Biochemist: The target is the bacterial manganese transport regulator.

Target sequence: MTKAPLAGKQRLDHALENTADYLEAIADLIKEHGEARLVDIAQQLGVTKGTANKKIRHLQREGHIRSEPYRSIFLCSSGEKIAAESKERHTIVLDFLLAAGVPAAIAEKDAEGIEHHVSRQTLAVLQRLSKDIGKKRPK

Starting minibinder sequence: NKKLKKKRKYRRLFSYVMSRLEKIMKKYRKSGDKEEAIKSIKKLIKYAESFDHREYFARLIILILKTVLKSIERSN

Modelled complex:
Amino acid sequence: MTKAPLAGKQRLDHALENTADYLEAIADLIKEHGEARLVDIAQQLGVTKGTANKKIRHLQREGHIRSEPYRSIFLCSSGEKIAAESKERHTIVLDFLLAAGVPAAIAEKDAEGIEHHVSRQTLAVLQRLSKDIGKKRPK
Amino acid sequence: NKKLKKKRKYRRLFSYVMSRLEKIMKKYRKSGDKEEAIKSIKKLIKYAESFDHREYFARLIILILKTVLKSIERSN
């Protein structure tokens, strides 16, 4: 079932978030299982195969993946870059939360909830804060 | 959509508060003035106490601020 469309700016942010989630899922499936197939992507992301297929076709059209019927899905170099940048985003947020003293189990869960909802500028702030918080006094 | 607007508001509040915290920590790093840093972070906590704590980012802001405050209070 198609989700209700988001208005304006939020719709754009949601679309970018979905792109990163799909490319990460594809990268993870390839790493863990040697291949990524539509049914596994849909299952991992909790969406219908139809919803996943629509997004996979979009990602292929944008040049992030290669996909053929009844074949594994592969990342193109741009798709690999987006997946890697998404994982780096997770790491930046996680490192910040740990530096701030958030317990590790909570930090992992909260990093997942934050990483797609903050701007690049805010991520830069978090990176700088990680350094400042990790140092208890001036050098 | 009211739910989306509220989520967007709290994402912006998160970014705002983190930027303010960064400024406080930069000043603290330069001056070594522990008492001023504590005072400034407590002001941010008081501001954040007005947030709708049903919102995920509102709870996260409070957690981070209180945890950083504790860390500074325990240092030295």
């Amino acid at each position: 079932m198609t989700k209700a469309p988001l208005a304006g700016k939020q719709r754009l942010d949601h679309a970018l978030e979905n792109t990163a989630d799909y490319l990460e899922a594809i990268a993870d499936l390839i790493k863990e299982h040697g291949e990524a197939r539509l049914v596994d992507i849909a299952q991992q992301l909790g969406v219908t195969k139809g919803t996943a297929n629509k997004k996979i076709r979009h990602l292929q059209r944008e040049g992030h993946i290669r996909s053929e019927p009844y074949r594994s899905i592969f990342l193109c170099s741009s798709g690999e870059k987006i997946a890697a940048e998404s994982k780096e985003r997770h790491t930046i947020v996680l490192d910040f939360l740990l530096a701030a003293g958030v317990p590790a189990a909570i930090a992992e869960k909260d990093a997942e909830g934050i990483e797609h909802h903050v701007s690049r500028q805010t991520l830069a702030v978090l990176q700088r804060l990680s350094k400042d918080i990790g140092k208890k006094r001036p050098k | 959509n009211k739910k989306l607007k509220k989520k967007r508001k709290y994402r912006r509040l998160f970014s705002y508060v983190m930027s303010r915290l960064e400024k406080i920590m930069k000043k603290y790093r330069k001056s070594g003035d522990k008492e001023e840093a504590i005072k400034s972070i407590k002001k941010l906590i008081k501001y954040a106490e007005s947030f709708d704590h049903r919102e995920y980012f509102a709870r996260l802001i409070i957690l981070i601020l209180k945890t950083v405050l504790k860390s500074i209070e325990r240092s030295n």

Structural biologist: Every structure and outcome here comes from computed predictions, with nothing measured.

Biochemist: Is F14->T with E22->T likely to hurt the binder's interaction with the target?

Structural biologist: Yes, the pair is predicted to hurt it. In the parent, our best design so far, both sit on helix 1. F14 rests against target V118, T122 and L126, while E22 lies along target V125, R128 and L129 and forms a salt bridge with R128. Threonine has neither the ring nor the charge, but the design has no reliable placement, so either loss could be responsible. The parent stays.

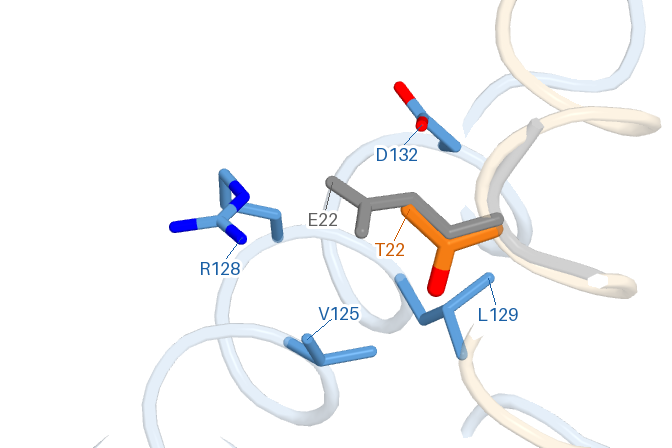
Binder E22->T overlaid on the parent's pose, with the old side chain gray, the new one orange, and target V125, R128, L129 and D132 blue. The close-ups each come from a single predicted structure, whose polar contacts are dashed; the text goes by what most predictions agree on, which may be fewer bonds.

Biochemist: Could L21->K, L63->I and S75->H cost the binder some of its grip?

Structural biologist: Yes, the predicted grip loosens sharply, so we drop them. Binder L21, on helix 1, touches target L129. Binder L63, on helix 3, only grazes target V102, I106 and D110, and binder loop residue S75 has no consistent partner. Putting a charge against a leucine is a plausible culprit, though it isn't tested alone.

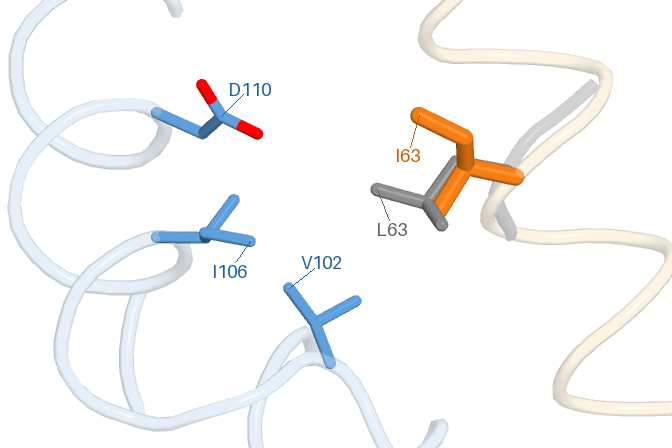
Binder L63->I overlaid on the parent's pose, near target V102, I106 and D110.

Biochemist: With S31->T, does the binder become less sticky?

Structural biologist: No, it is predicted to be about equally sticky. Neither side chain at this helix 1 position steadily reaches the target, and we keep the serine.

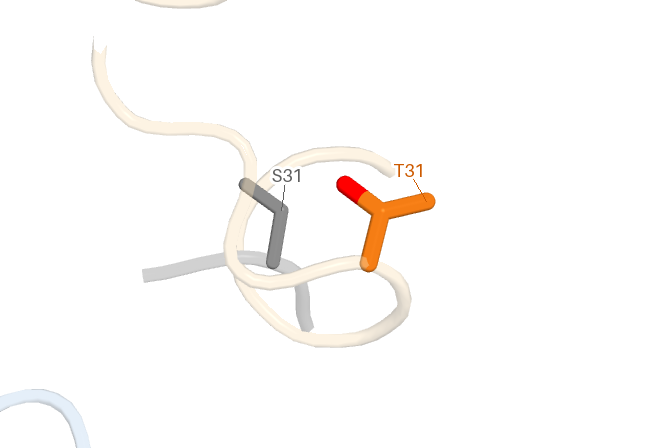
Binder S31->T, with no target residue close enough to draw.

Biochemist: Is a design with R29->L, Y47->F and T67->F likely to gain or lose affinity?

Structural biologist: It is expected to lose a great deal, and the parent stands. Binder R29, on helix 1, pairs with target D132 and touches P138. Binder T67, on helix 3, meets target A100 and G101, while binder Y47, on helix 2, has no steady target contact. No dependable complex emerges, so I can't apportion the blame.

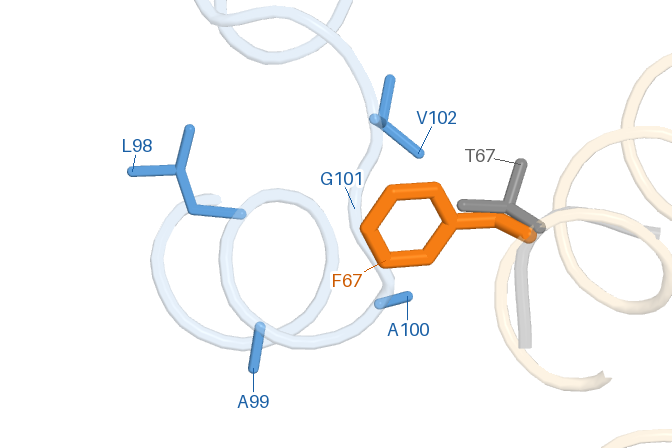
Binder T67->F overlaid on the parent's pose, near target A100, G101 and V102.

Biochemist: Is a design with M25->P, K26->I and L60->K worth synthesizing for tighter binding?

Structural biologist: No, it is predicted to bind far worse. Binder M25 nestles against target L129, D132 and I133, binder K26 sits near the similarly charged target R128, and binder L60 covers target D110 and I114. Proline may disrupt helix 1, and lysine on helix 3 may suit the nonpolar I114 poorly, but no convincing bound model shows either.

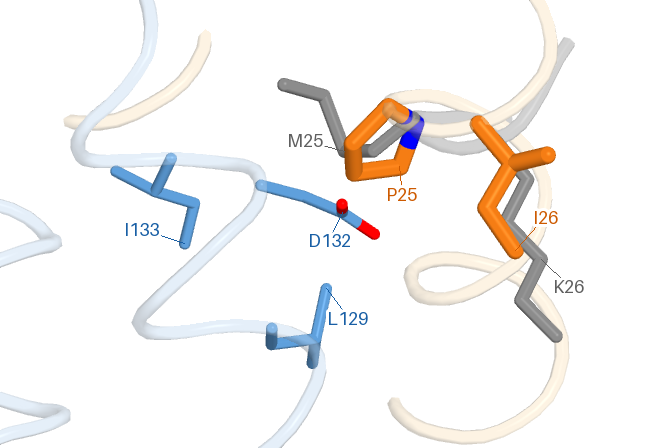
Binder M25->P and K26->I overlaid on the parent's pose, near target L129, D132 and I133.

Biochemist: Is R11->H with L60->N harmful or helpful to the complex?

Structural biologist: Harmful, by prediction, so neither is kept. Binder R11, on helix 1, leans on target H117 and hydrogen-bonds to it. The new contacts are uncertain. Histidine might not reproduce that bond, and a polar asparagine at binder position 60 probably covers target I114 less well than leucine.

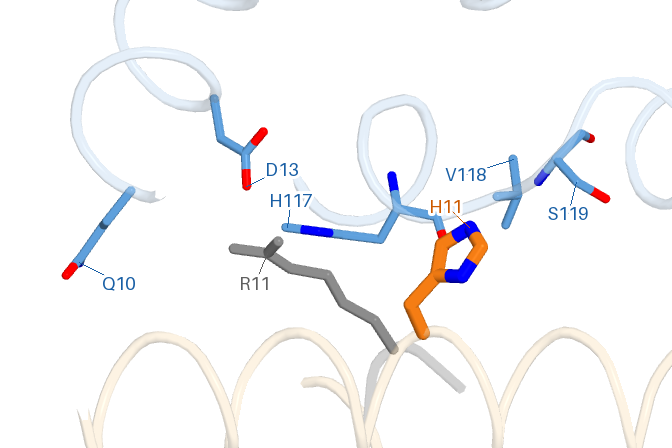
Binder R11->H near target Q10, D13, H117 and V118.

Biochemist: Are R11->Q, K26->R and F57->K likely to hurt the interaction?

Structural biologist: Yes, the computed interaction is weaker, and the parent stays. Binder F57, on helix 3, lays its ring against target I114 and H117, which lysine would probably do poorly. But the design also alters binder R11, another partner of H117, and keeps a positive charge near target R128. Without a trustworthy placement, the cause remains open.

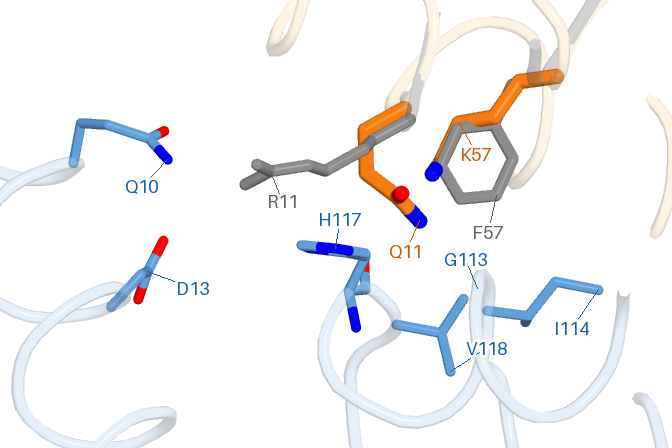
Binder F57->K and R11->Q overlaid on the parent's pose, near target G113, I114, H117 and V118.

Biochemist: Could K7->H with R11->T cost the binder some grip?

Structural biologist: No, the predicted grip tightens, and this becomes the parent. Binder K7, on helix 1, has no steady partner, whereas H7 touches target H117 and hydrogen-bonds to it. Binder T11 gives up arginine's hydrogen bond but still touches H117. Elsewhere, binder M25 loses contact with target I133. The bond to H117 may be better made from position 7, though the credit belongs to the pair.

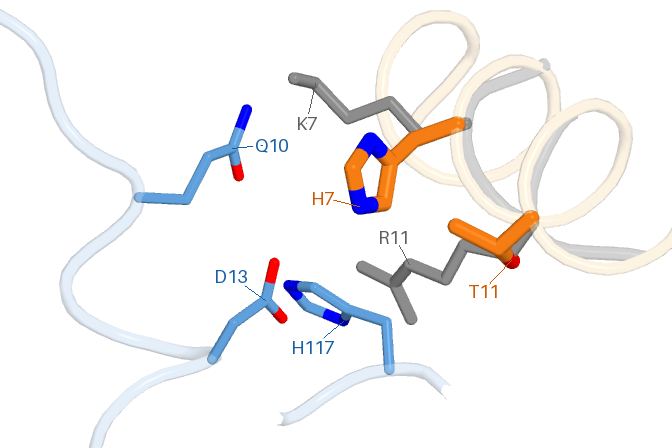
Binder R11->T and K7->H near target Q10, D13 and H117.

Biochemist: With E22->W, does the binder become less sticky?

Structural biologist: Yes, less sticky in the prediction, so glutamate stays. Tryptophan still reaches target V125 and R128, but the salt bridge is gone, and neither it nor binder M25 now touches target L129. Extra bulk apparently can't replace the charge pairing and fit.

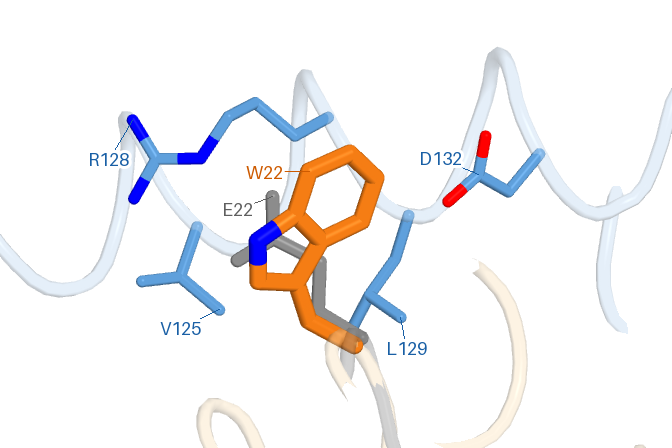
Binder E22->W near target V125, R128, L129 and D132.

Biochemist: Is L4->W with E22->T likely to gain or lose affinity?

Structural biologist: Predicted affinity falls steeply, and we discard both. Binder L4, on helix 1, has no stable contact in this parent, while E22 still pairs with target R128. Losing that pairing is my suspicion, but the design can't be placed reliably and the tryptophan may contribute.

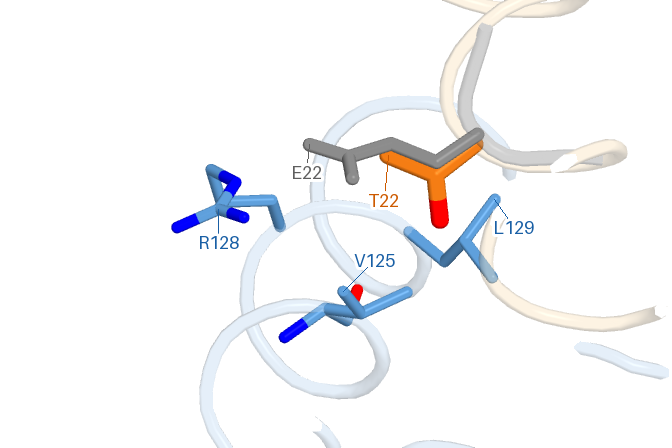
Binder E22->T overlaid on the parent's pose, near target V125, R128 and L129.

Biochemist: Is T67->F alone worth synthesizing for tighter binding?

Structural biologist: Yes, it is predicted to bind better and becomes the parent. Threonine meets target A100 and G101, whereas phenylalanine extends across target G101, V102 and P103. That nonpolar loop plausibly suits a broad ring. Binder M25 also regains target I133, and binder V68 settles onto target A100. This same change was part of a rejected trio, so a group's result needn't apply to each member.

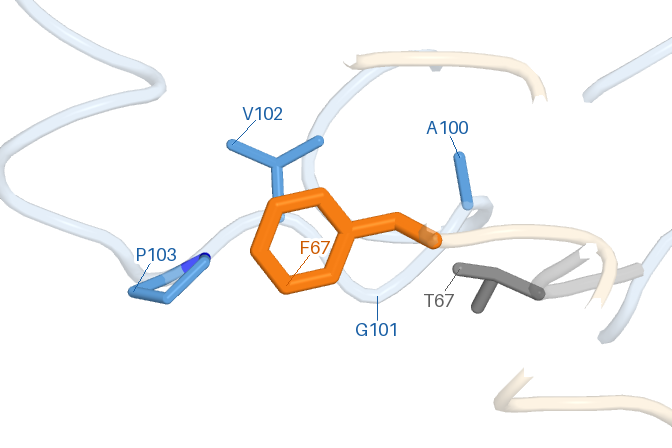
Binder T67->F near target A100, G101, V102 and P103.

Biochemist: Is E22->Y harmful or helpful?

Structural biologist: Very harmful to the modelled complex, so it is rejected. No clear bound arrangement remains. Like tryptophan, tyrosine lacks the negative charge that pairs with target R128, which probably matters.

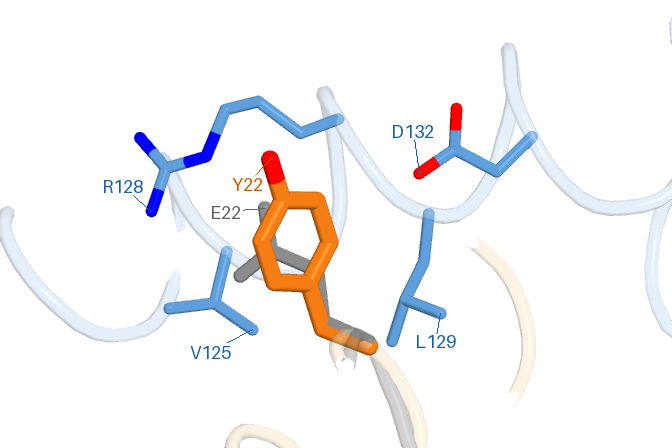
Binder E22->Y overlaid on the parent's pose, near target V125, R128, L129 and D132.

Biochemist: Is Y56->K likely to hurt the interaction?

Structural biologist: Yes, it is predicted to hurt badly, and tyrosine stays. Binder Y56, on helix 3, hydrogen-bonds to target D110 and lies over G113. Lysine could in principle pair with the aspartate, but no reliable complex forms. A flat ring may be needed to cover the surface that glycine leaves open.

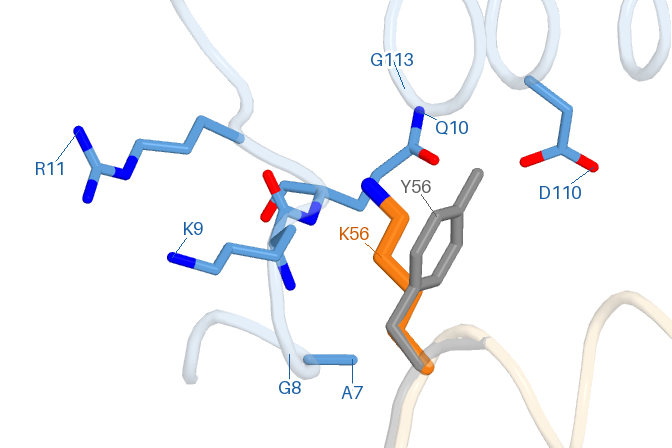
Binder Y56->K overlaid on the parent's pose, near target K9, Q10, D110 and G113.

Biochemist: Could L4->E, R29->L and L60->I cost the binder some grip?

Structural biologist: No, the computed grip tightens, and all three enter the parent. Binder R29 by now only brushes target D132 and K135, whereas L29 sits against D132, K135 and K136, perhaps using the lysines' nonpolar stems. Binder I60 keeps leucine's contacts with target D110 and I114, and position 4 remains unengaged.

Elsewhere, binder K26 gains a salt bridge to target D132, binder Y28 meets target K136, and binder Y56 regains a hydrogen bond to the backbone of target D110. The contacts point toward R29->L, but no design isolates it.

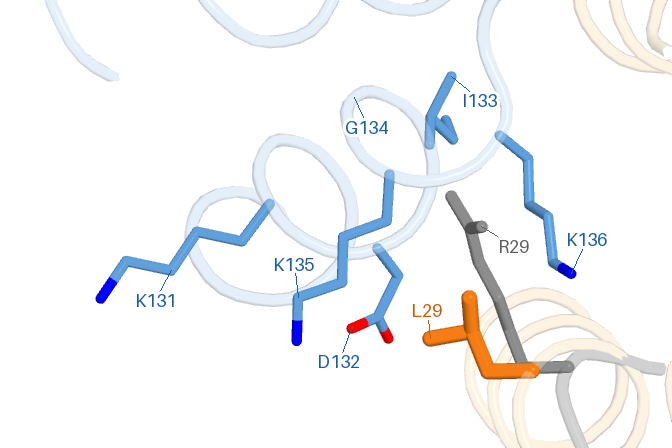
Binder R29->L near target D132, K135 and K136.

Biochemist: With S19->T, does the binder become less sticky?

Structural biologist: No, predicted stickiness is about the same, so the parent stands. Both side chains merely skim target V125 from helix 1, and the added methyl seems to gain nothing.

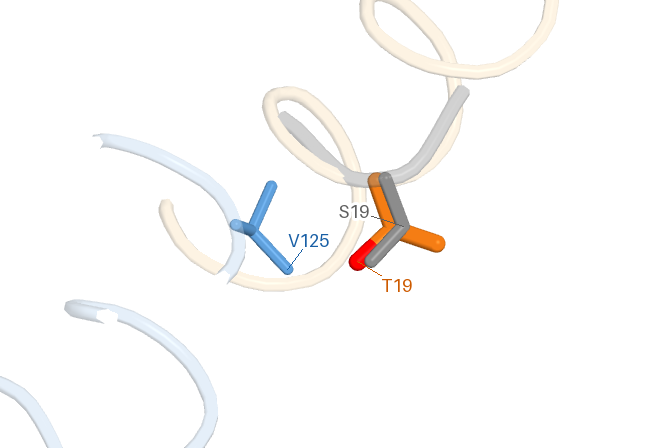
Binder S19->T near target V125.

Biochemist: Is a design with S15->L, E55->R and R74->L likely to gain or lose affinity?

Structural biologist: It is expected to lose heavily, and none is kept. Binder S15, on helix 1, fits against target T122 with a hydrogen bond. Binder E55, in a loop, has no steady contact, and binder R74, on helix 3, hardly reaches target P138. Leucine can't make serine's bond and may crowd T122, although the placement is uncertain and the other changes could matter.

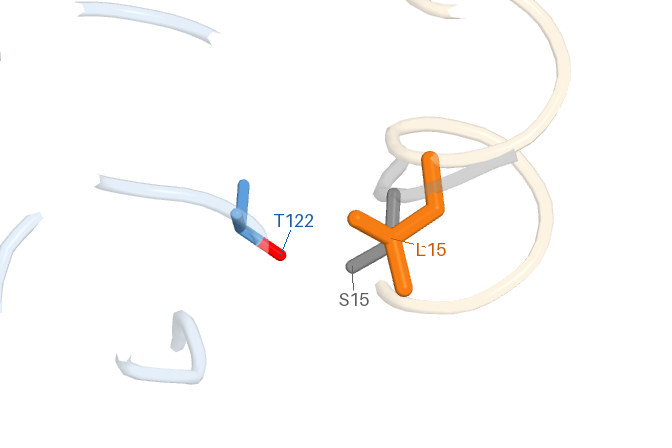
Binder S15->L near target T122.

Biochemist: Is E22->V worth synthesizing for tighter binding?

Structural biologist: No, it is predicted to bind far worse, with no dependable bound structure. Valine is short, uncharged and less comfortable in a helix. Every replacement tried here removes the charge that pairs with target R128, making that the likeliest common cause.

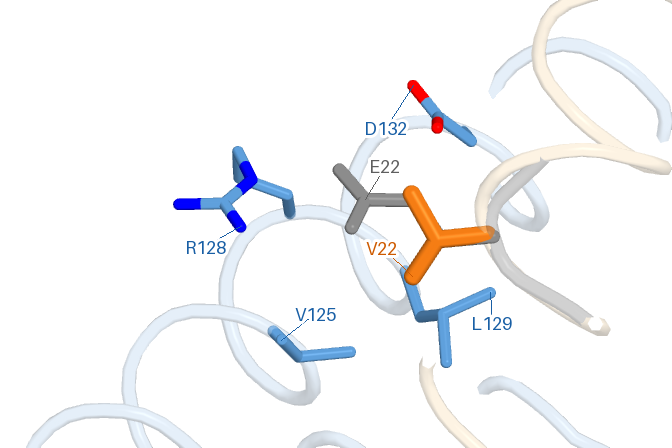
Binder E22->V overlaid on the parent's pose, near target V125, R128, L129 and D132.

Biochemist: Which design comes out best overall?

Structural biologist: The one carrying L4->E, K7->H, R11->T, R29->L, L60->I and T67->F. It is predicted to bind far better than the start, with a confidently modelled interface.

Final sequence: NKKEKKHRKYTRLFSYVMSRLEKIMKKYLKSGDKEEAIKSIKKLIKYAESFDHREYFARIIILILKFVLKSIERSN

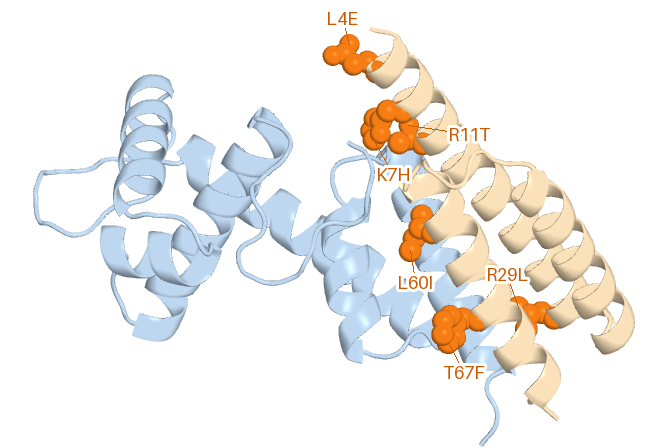
The final complex, with the target pale blue, the binder pale orange, and side chains that differ from the start as orange spheres.

Biochemist: So what does this target want from a binder?

Structural biologist: The predictions favor a nonpolar face built from helices 1 and 3. Binder F14, M18, L21, M25, F57, I60 and I64 together cover target F96, L97, I114, V118, L126, L129 and I133. An aromatic ring at binder position 67, against the target's G101 to P103 loop, is the only gain traced to a single change. Leucine at binder position 29 appears to suit the target's D132 to K136 stretch.

Around that face, they favor specific polar partners, most clearly glutamate at binder position 22 for target R128, and tyrosine at 56 for target D110 and G113. The best model also uses histidine at 7 for target H117, a small hydroxyl side chain at 15 for target T122, and lysine at 26 for target D132.

They disfavor replacing binder E22 with uncharged residues or Y56 with lysine. Less certainly, since these came in groups, they argue against polar or charged residues at binder positions 14, 21, 57 and 60, proline at 25, and bulk at 15. Swapping serine for threonine at 19 or 31 makes little predicted difference.